Student: How does an antibody grip a site made mostly of loops, where acidic side chains sit among arginines, prolines and exposed backbone? The target is a RidA family protein from Actinomycetota.

Target: MVQPAGHYELYTTEQGWVFVSGQTGEDGDRLAPDLSAQTAQAIRNIATILEGAGASLEDVKKTTCFLANIDDFAEFNAAYARGMGTAKPARSTVGVAGLPDGALVEIEAWAFLRQ

Starting Fv: VH: EVKLEESGGGLVQPGGSMKLSCATSGFKFGLYAMDWVRQSPEKGLEWVAEIRTPHRGGATYYAESVKGRFTISRDDSKRRVYLQMNTLRAEDTGIYYCTGSKNRSTGFEYWGQGTLVTVSA VL: DVVMTQTPLSLPVSLGNQASISCRSSQSLVDSYGVIYLHWYLQKPGQSPKLLIYKGSERASGVPDRFSGSGSGTDFTLKISRVEAEDLGVYFCSQSFDRKYTFGSGTKLEIK

A model of the two together, with the target as the first chain:
């Protein structure tokens, strides 16, 4: 997963909400080789962070997905669907001017845990 | 057009100090890791130092041979990279190149022309 | 540190002939994704090094297809199918698998 390297936390919680910082397709210091693999890895990173907060992908209510190139949307969408499985949160997907370290995708998530 | 231009090299005595600068243009500087690589007839190409992007907290890494003596820094508002070299030794003599890369799997994508550093009594 | 051993150190070749340069690493340069952290650079006379091949076999932008990289694990090869005058210079392999990046000693390609 991608550890915080600035003035932010890996995730925060408030009244049952879990706010997960943006995750790229990195595992440790290795970046997955292509968009599909990076999308899968970014989702695994989010799942790992959620486990640390006592949550799972099924608890995700919203994702925001940043693409280095919006023309990759179809490939991203297929990989995202595979990685999310049965979880189907609200989603925004946008193209951005750039992502650091050669990342093709970054995903942030908002999850909610009931008592 | 991508440009990397090193400056600040020259002749210096052992134990002296020198600061190299690298002016860059033509790429999104804030998205690239920047490195210094030096070249000498005796040791060939030798990685010296790396500074990560601001997104990575500007983390720095050094070759063991220069750790504690050299400091890499970057000024993203000016798109410049610096190498402060202290306690210079004869073995630090070489051509110093500024380089840029997106990540470890891409290699050094961009290279400057180099600046010569000569450490001699 | 990862040691990079290039052979040969000097390679005389006639124009139009094939050239082949070997690079061996002291440990595997392949990660769990199968990504190869082996790169080739060409330094032409009087110039800085330039990226030629990355990830073992991917040609950098503008590199002609007569250059090909192959190999995996610890053994890598750069081939030039038909050497041209502009291909002369010193070829370096490099690894970025370990954060302490290292280079081979270079292979000087020169006209026989």
């Amino acid at each position: 997963m991608v550890q915080p390297a600035g003035h932010y936390e890996l995730y925060t919680t408030e009244q049952g909400w879990v706010f997960v910082s943006g995750q790229t397709g990195e595992d440790g210091d290795r970046l997955a080789p292509d968009l599909s693999a990076q999308t899968a890895q970014a989702i695994r990173n989010i799942a790992t962070i959620l486990e640390g907060a006592g949550a799972s992908l099924e608890d995700v209510k919203k994702t925001t997905c940043f693409l280095a190139n919006i023309d990759d949307f179809a490939e991203f969408n297929a990989a995202y669907a595979r990685g999310m499985g049965t979880a189907k949160p609200a989603r925004s997907t946008v193209g951005v001017a750039g992502l650091p370290d050669g990342a093709l995708v970054e995903i942030e998530a908002w999850a909610f845990l009931r008592q | 057009e991508v440009k990397l231009e090193e400056s600040g090299g020259g002749l210096v005595q052992p134990g002296g100090s020198m600061k190299l600068s690298c002016a860059t243009s033509g790429f999104k500087f804030g998205l690239y890791a920047m490195d210094w690589v030096r070249q000498s007839p005796e040791k060939g190409l030798e990685w010296v130092a790396e500074i990560r992007t601001p997104h990575r907290g500007g983390a720095t890494y050094y070759a063991e041979s220069v750790k504690g003596r050299f400091t890499i820094s970057r000024d993203d508002s000016k798109r410049r990279v610096y190498l402060q070299m202290n306690t210079l030794r004869a073995e630090d003599t070489g051509i110093y190149y500024c380089t840029g890369s997106k990540n470890r799997s891409t290699g050094f994508e961009y290279w400057g022309q180099g600046t010569l550093v000569t450490v001699s009594a | 540190d990862v040691v990079m051993t290039q052979t040969p150190l000097s390679l005389p070749v006639s124009l139009g002939n094939q050239a082949s340069i070997s690079c061996r690493s002291s440990q595997s340069l392949v990660d769990s994704y199968g990504v190869i952290y082996l790169h080739w650079y060409l330094q032409k006379p009087g110039q800085s090094p330039k990226l030629l091949i990355y990830k073992g076999s991917e040609r950098a932008s503008g590199v002609p297809d007569r250059f090909s990289g192959s190999g995996s694990g610890t053994d890598f090869t750069l081939k030039i199918s038909r050497v041209e005058a502009e291909d002369l210079g010193v070829y370096f392999c490099s690894q970025s698998f370990d954060r302490k990046y290292t280079f081979g000693s270079g292979t000087k390609l020169e006209i026989k």

Tutor: It has to match charges while covering the nonpolar patches between them. Every structure and binding verdict here comes from computation, not measurement. Numbering is sequential along each chain; antibody residues carry VH or VL, and unprefixed residues are the target's.

Student: The starting Fv is our working design. Do VH R52T and VL F97K together improve, impair or maintain binding?

Tutor: They likely impair it severely. VH R52 in CDR-H2 forms a salt bridge with D101, while VL F97 in CDR-L3 lies against R30 and hydrogen-bonds to it through its backbone. The variant has no reliable pose. Losing the bridge or putting lysine beside arginine could each be responsible.

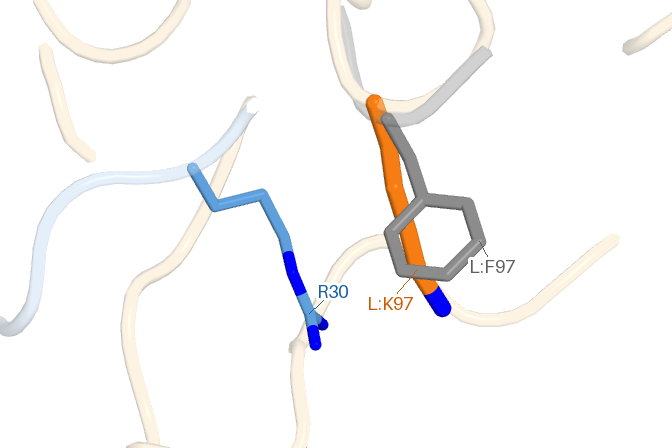
VL F97K beside R30, with the old side chain gray, the new one orange and target residues blue. The close-ups each come from a single predicted structure, whose polar contacts are dashed; some don't hold up in repeat predictions, and the text doesn't count them.

Student: After VL K55W, in CDR-L2, how well does it bind?

Tutor: Probably less well. Tryptophan rests on P33, which lysine only grazes, but the VH contacts around D101 and G102 rearrange, and VH N103 loses a hydrogen bond. The added bulk may disturb the fit.

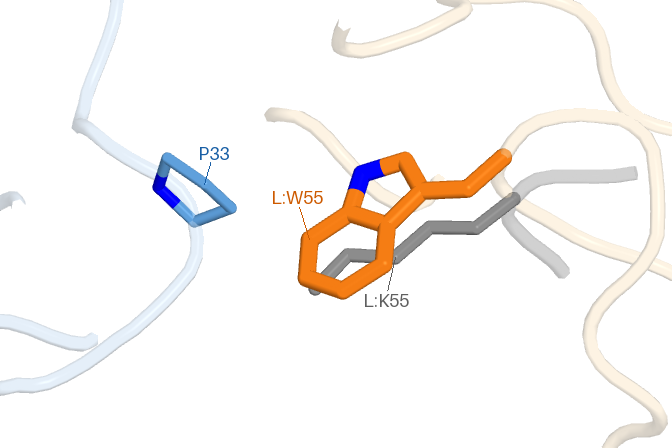
VL K55W near P33.

Student: How do VH R56Y, VH G57L and VL F97L alter the interaction?

Tutor: It is predicted to be greatly diminished, and no dependable pose emerges. In CDR-H2, VH R56 bridges E26 and D101, and VH G57 makes a backbone hydrogen bond with A5. Removing a charge, a flexible glycine and the ring against R30 at once leaves the cause unresolved.

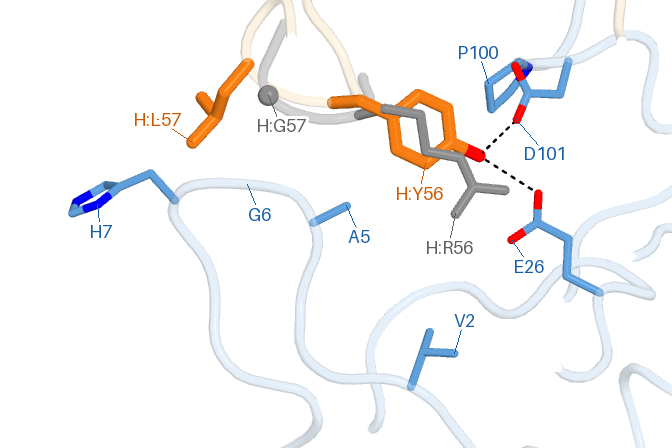
VH R56Y and VH G57L near A5, E26 and D101.

Student: Does VH N103Q, in CDR-H3, bind more tightly?

Tutor: No, about as tightly in the model, so the working design stays. Asparagine touches D101 and hydrogen-bonds to its backbone; the longer glutamine meets G102 instead. VH K102 gains a backbone hydrogen bond with G102, perhaps compensating.

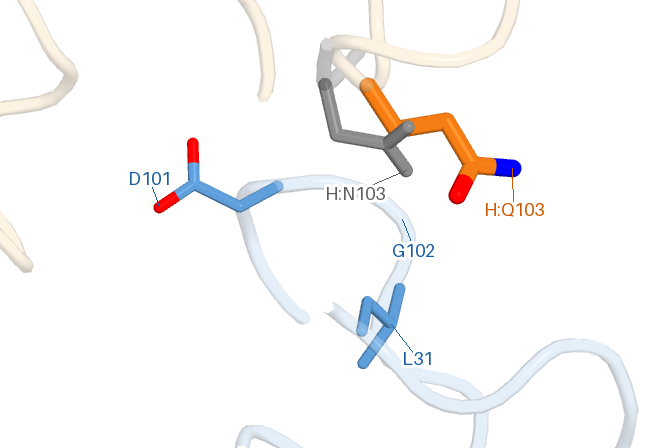
VH N103Q near L31, D101 and G102.

Student: I'm considering ordering VL Y33R. Better or worse?

Tutor: Much worse; predicted binding drops, with no credible pose. This CDR-L1 tyrosine lies across R30, L31, A32 and P33 and hydrogen-bonds to Q41. Arginine presumably fits that surface poorly and brings positive charge near R30.

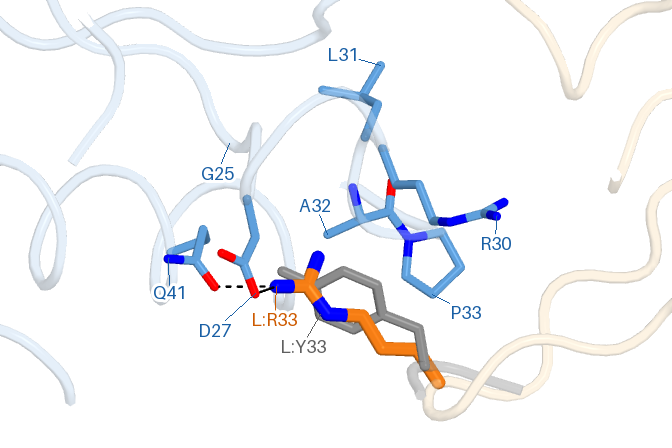
VL Y33R beside R30 through P33 and Q41.

Student: What is your estimate for VH R104D, in CDR-H3?

Tutor: It likely impairs binding greatly. Arginine pairs with D29 despite the like charge of R30 nearby. Aspartate pairs with R30 instead, but the bridge from VH R52 to D101 disappears, as do VL Y33's contacts with R30 and L31. Switching partners seems to unsettle the wider interface.

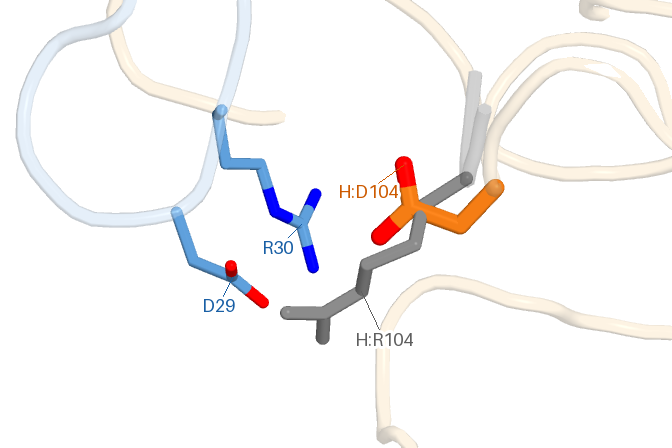
VH R104D beside D29 and R30.

Student: And how well does it bind after VH K28M and VH N103W?

Tutor: Probably far less well. In CDR-H1, methionine still touches A97 but loses lysine's hydrogen bond to its backbone. Tryptophan trades the hydrogen bond with D101 for contact with E26, D29, L31 and D101, while VL Y33 loses R30 and L31. A large ring may crowd this acidic area, though neither mutation is isolated.

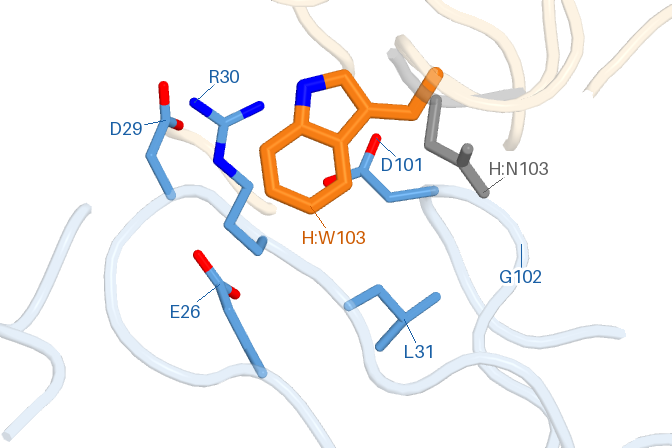
VH N103W among E26, D29, L31 and D101.

Student: What does VL D31G, in CDR-L1, do to the interaction?

Tutor: It is expected to weaken it. Aspartate sits against R30, whereas glycine makes no lasting contact, and VL Y33 loses R30 too. The aspartate may help hold that arginine in position.

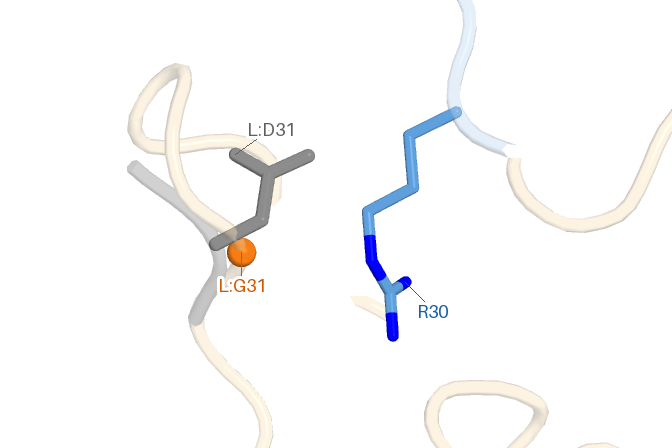
VL D31G beside R30.

Student: Is binding tighter with VH L31A, VH R52Y and VH R104K?

Tutor: No, it is predicted to be far looser, without a trustworthy pose. The leucine touching G98 in from CDR-H1 shrinks, the arginine paired with D101 goes, and lysine replaces the one paired with D29. Any of these could contribute.

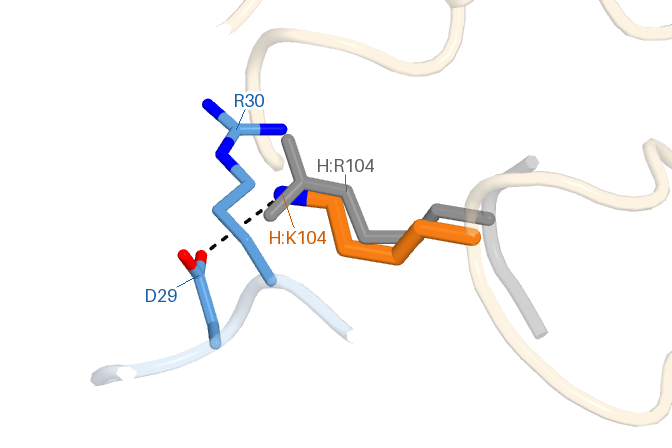
VH R104K near D29 and R30.

Student: Would VH N103K with VL Y37I and VL K55Y be a better or worse order?

Tutor: Worse; modelled binding drops. Lysine gives up the hydrogen bond to D101 and only brushes the target. Isoleucine in CDR-L1 keeps tyrosine's contact with R30, and VL Y55 still hardly reaches P33. New backbone hydrogen bonds elsewhere apparently fail to compensate.

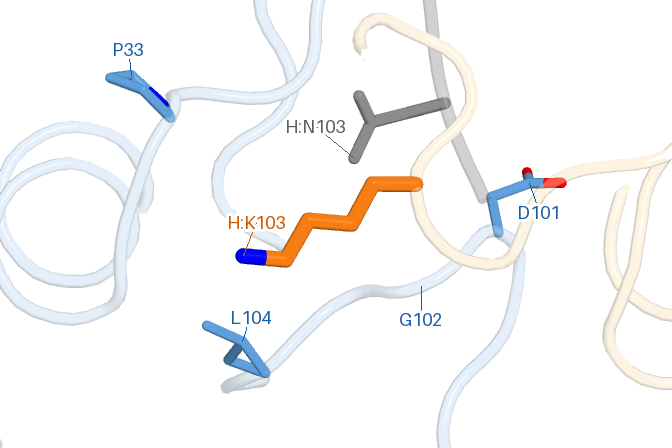
VH N103K near P33, D101 and G102, with the old binder overlaid on the new pose.

Student: Do VH H55F and VL F97Y improve, impair or maintain binding?

Tutor: They likely improve it, and both enter the working design. Phenylalanine in CDR-H2 covers P100 as histidine does, and tyrosine preserves the interactions with R30. A less polar ring may suit proline, but the contacts themselves don't explain the gain or say which mutation earns it.

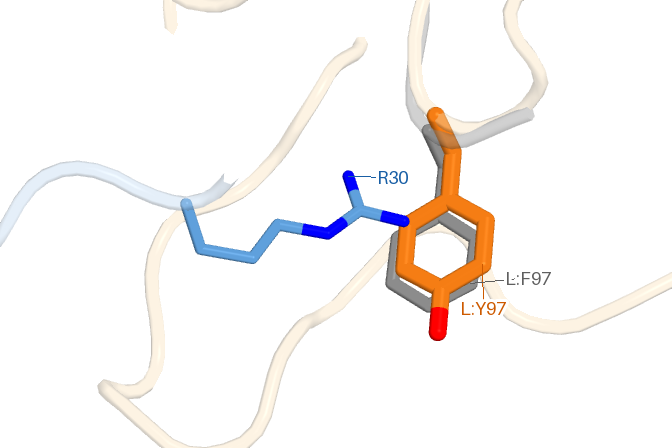
VL F97Y beside R30.

Student: How does that design bind after VH R52Y, VL D31E and VL S96G?

Tutor: Probably far less well, and no convincing pose results. The bridge from VH R52 to D101 is removed, the acid against R30 lengthens, and a CDR-L3 serine skimming R30 goes. Each variant replacing VH R52 fares badly, though always alongside other mutations.

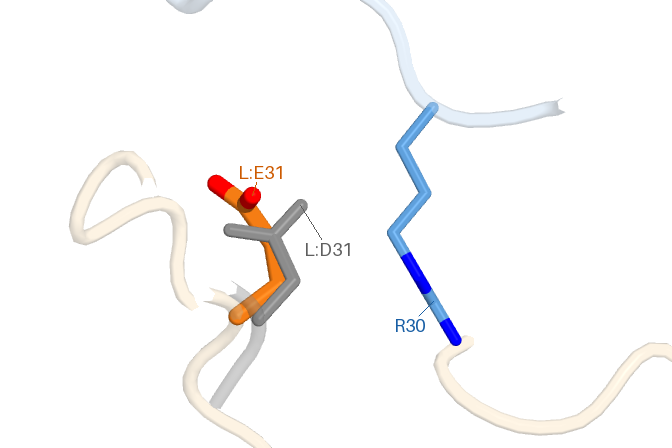
VL D31E near R30.

Student: How does VL Y33V alter the interaction?

Tutor: It is sharply diminished in the prediction, which settles on no clear pose. Valine is nonpolar but probably too short to span R30 through P33 and reach Q41 as tyrosine does.

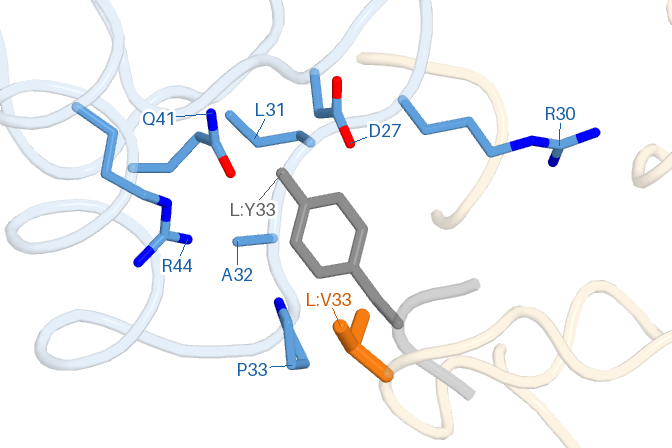
VL Y33V near R30 through P33 and Q41.

Student: Does VH L31Y with VL Y33R bind more tightly?

Tutor: No, far less tightly by prediction, with the pose again uncertain. VL Y33R alone already does this to the starting design, so we learn little about tyrosine replacing the leucine against G98.

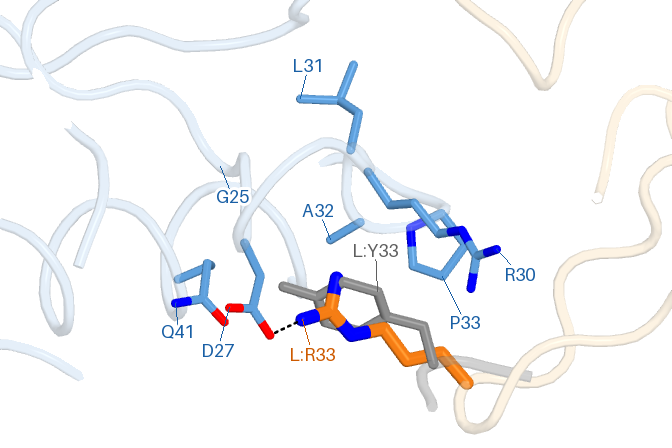
VL Y33R near D27, R30 through P33 and Q41.

Student: Suppose I order VH T53N, in CDR-H2. Better or worse?

Tutor: Better; predicted binding improves, and the working design adopts it. Threonine scarcely meets P100 and D101, while asparagine hydrogen-bonds to D101, plausibly because its amide reaches farther. VH L31 gains L99 and P100, and VH R52 adds a bridge to E26, although VH G57 loses its bond with A5.

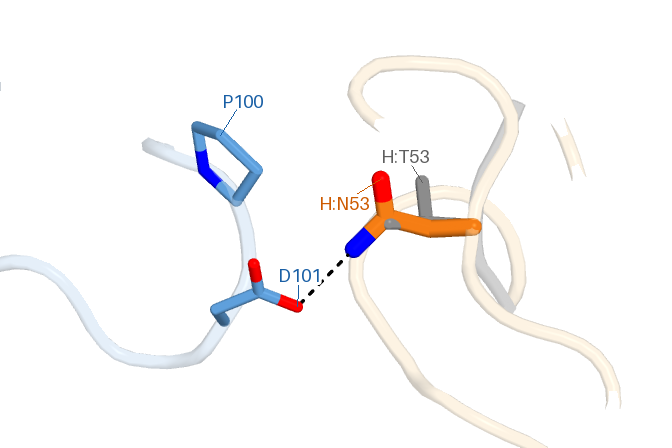
VH T53N beside P100 and D101.

Student: What would you estimate for VH K28Q, VL Y33F and VL G56A?

Tutor: They likely improve binding, and all three carry forward. Glutamine keeps the hydrogen bond to A97's backbone. Phenylalanine cannot hydrogen-bond to Q41 but rests against it, keeps R30 through P33 and adds D27. VL position 56, in CDR-L2, makes no sustained contact either way, and VH R52 loses E26. The hydroxyl looks dispensable, but no single mutation can claim the gain.

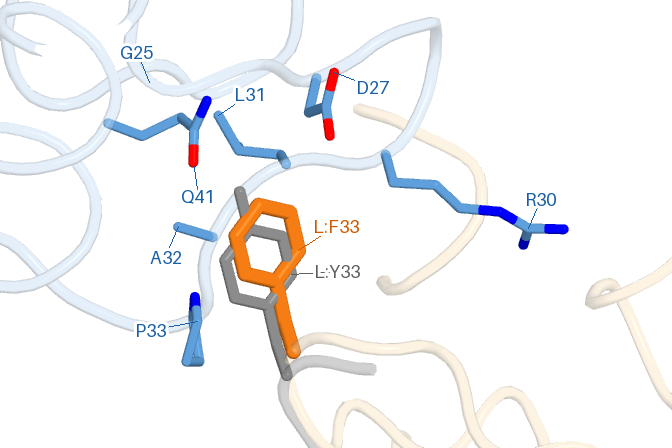
VL Y33F against D27, R30 through P33 and Q41.

Student: After VL F33H, how well does it bind?

Tutor: Probably less well. Phenylalanine's broad coverage dwindles to glancing contact with D27, P33 and Q41, even though VH R52 regains E26. Histidine may be too small and polar for this patch.

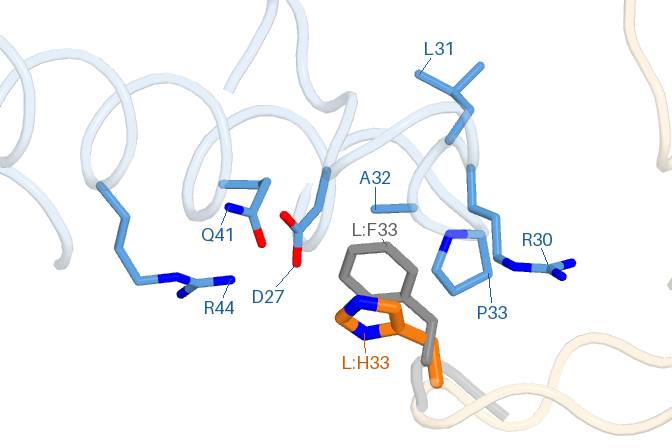
VL F33H near D27, P33 and Q41.

Student: Which design is best overall?

Tutor: The one with VH K28Q, VH T53N, VH H55F, VL Y33F, VL G56A and VL F97Y. It is predicted to bind far better than the start, with a confidently modelled interface.

Final Fv: VH: EVKLEESGGGLVQPGGSMKLSCATSGFQFGLYAMDWVRQSPEKGLEWVAEIRNPFRGGATYYAESVKGRFTISRDDSKRRVYLQMNTLRAEDTGIYYCTGSKNRSTGFEYWGQGTLVTVSA VL: DVVMTQTPLSLPVSLGNQASISCRSSQSLVDSFGVIYLHWYLQKPGQSPKLLIYKASERASGVPDRFSGSGSGTDFTLKISRVEAEDLGVYFCSQSYDRKYTFGSGTKLEIK

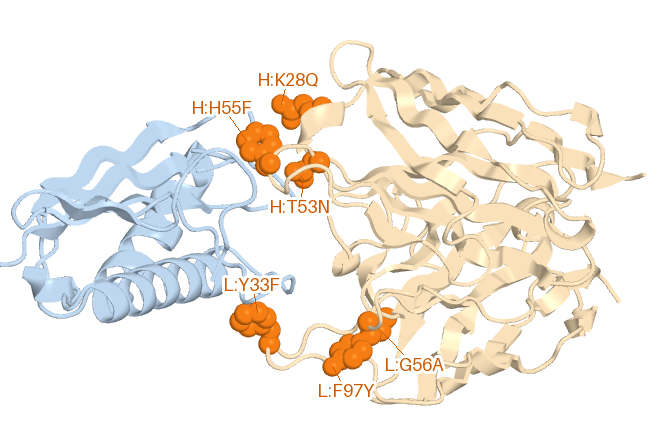
The final complex, with the target pale blue, the binder pale orange and side chains differing from the start as orange spheres.

Student: So what does this target want?

Tutor: The predictions favor phenylalanine or tyrosine at VL 33, spread over R30 through P33, with VL D31, VL Y37 and VL Y97 around R30. They favor arginines facing the acids: VH R52 at D101, VH R56 at E26 and D101, and VH R104 and VL R99 at D29, though only VH R104 is changed on its own. Amides suit VH 53 and VH 103 near D101, VH Q28 bonds to A97's backbone, and nonpolar VH L31 and VH F55 cover G98 through P100.

They disfavor arginine, valine or histidine at VL 33, charge reversal at VH 104, glycine at VL 31 and tryptophan at VL 55. Bulk at VH 103 is also suspect: touching more of the target need not mean better predicted binding, especially when established contacts are lost.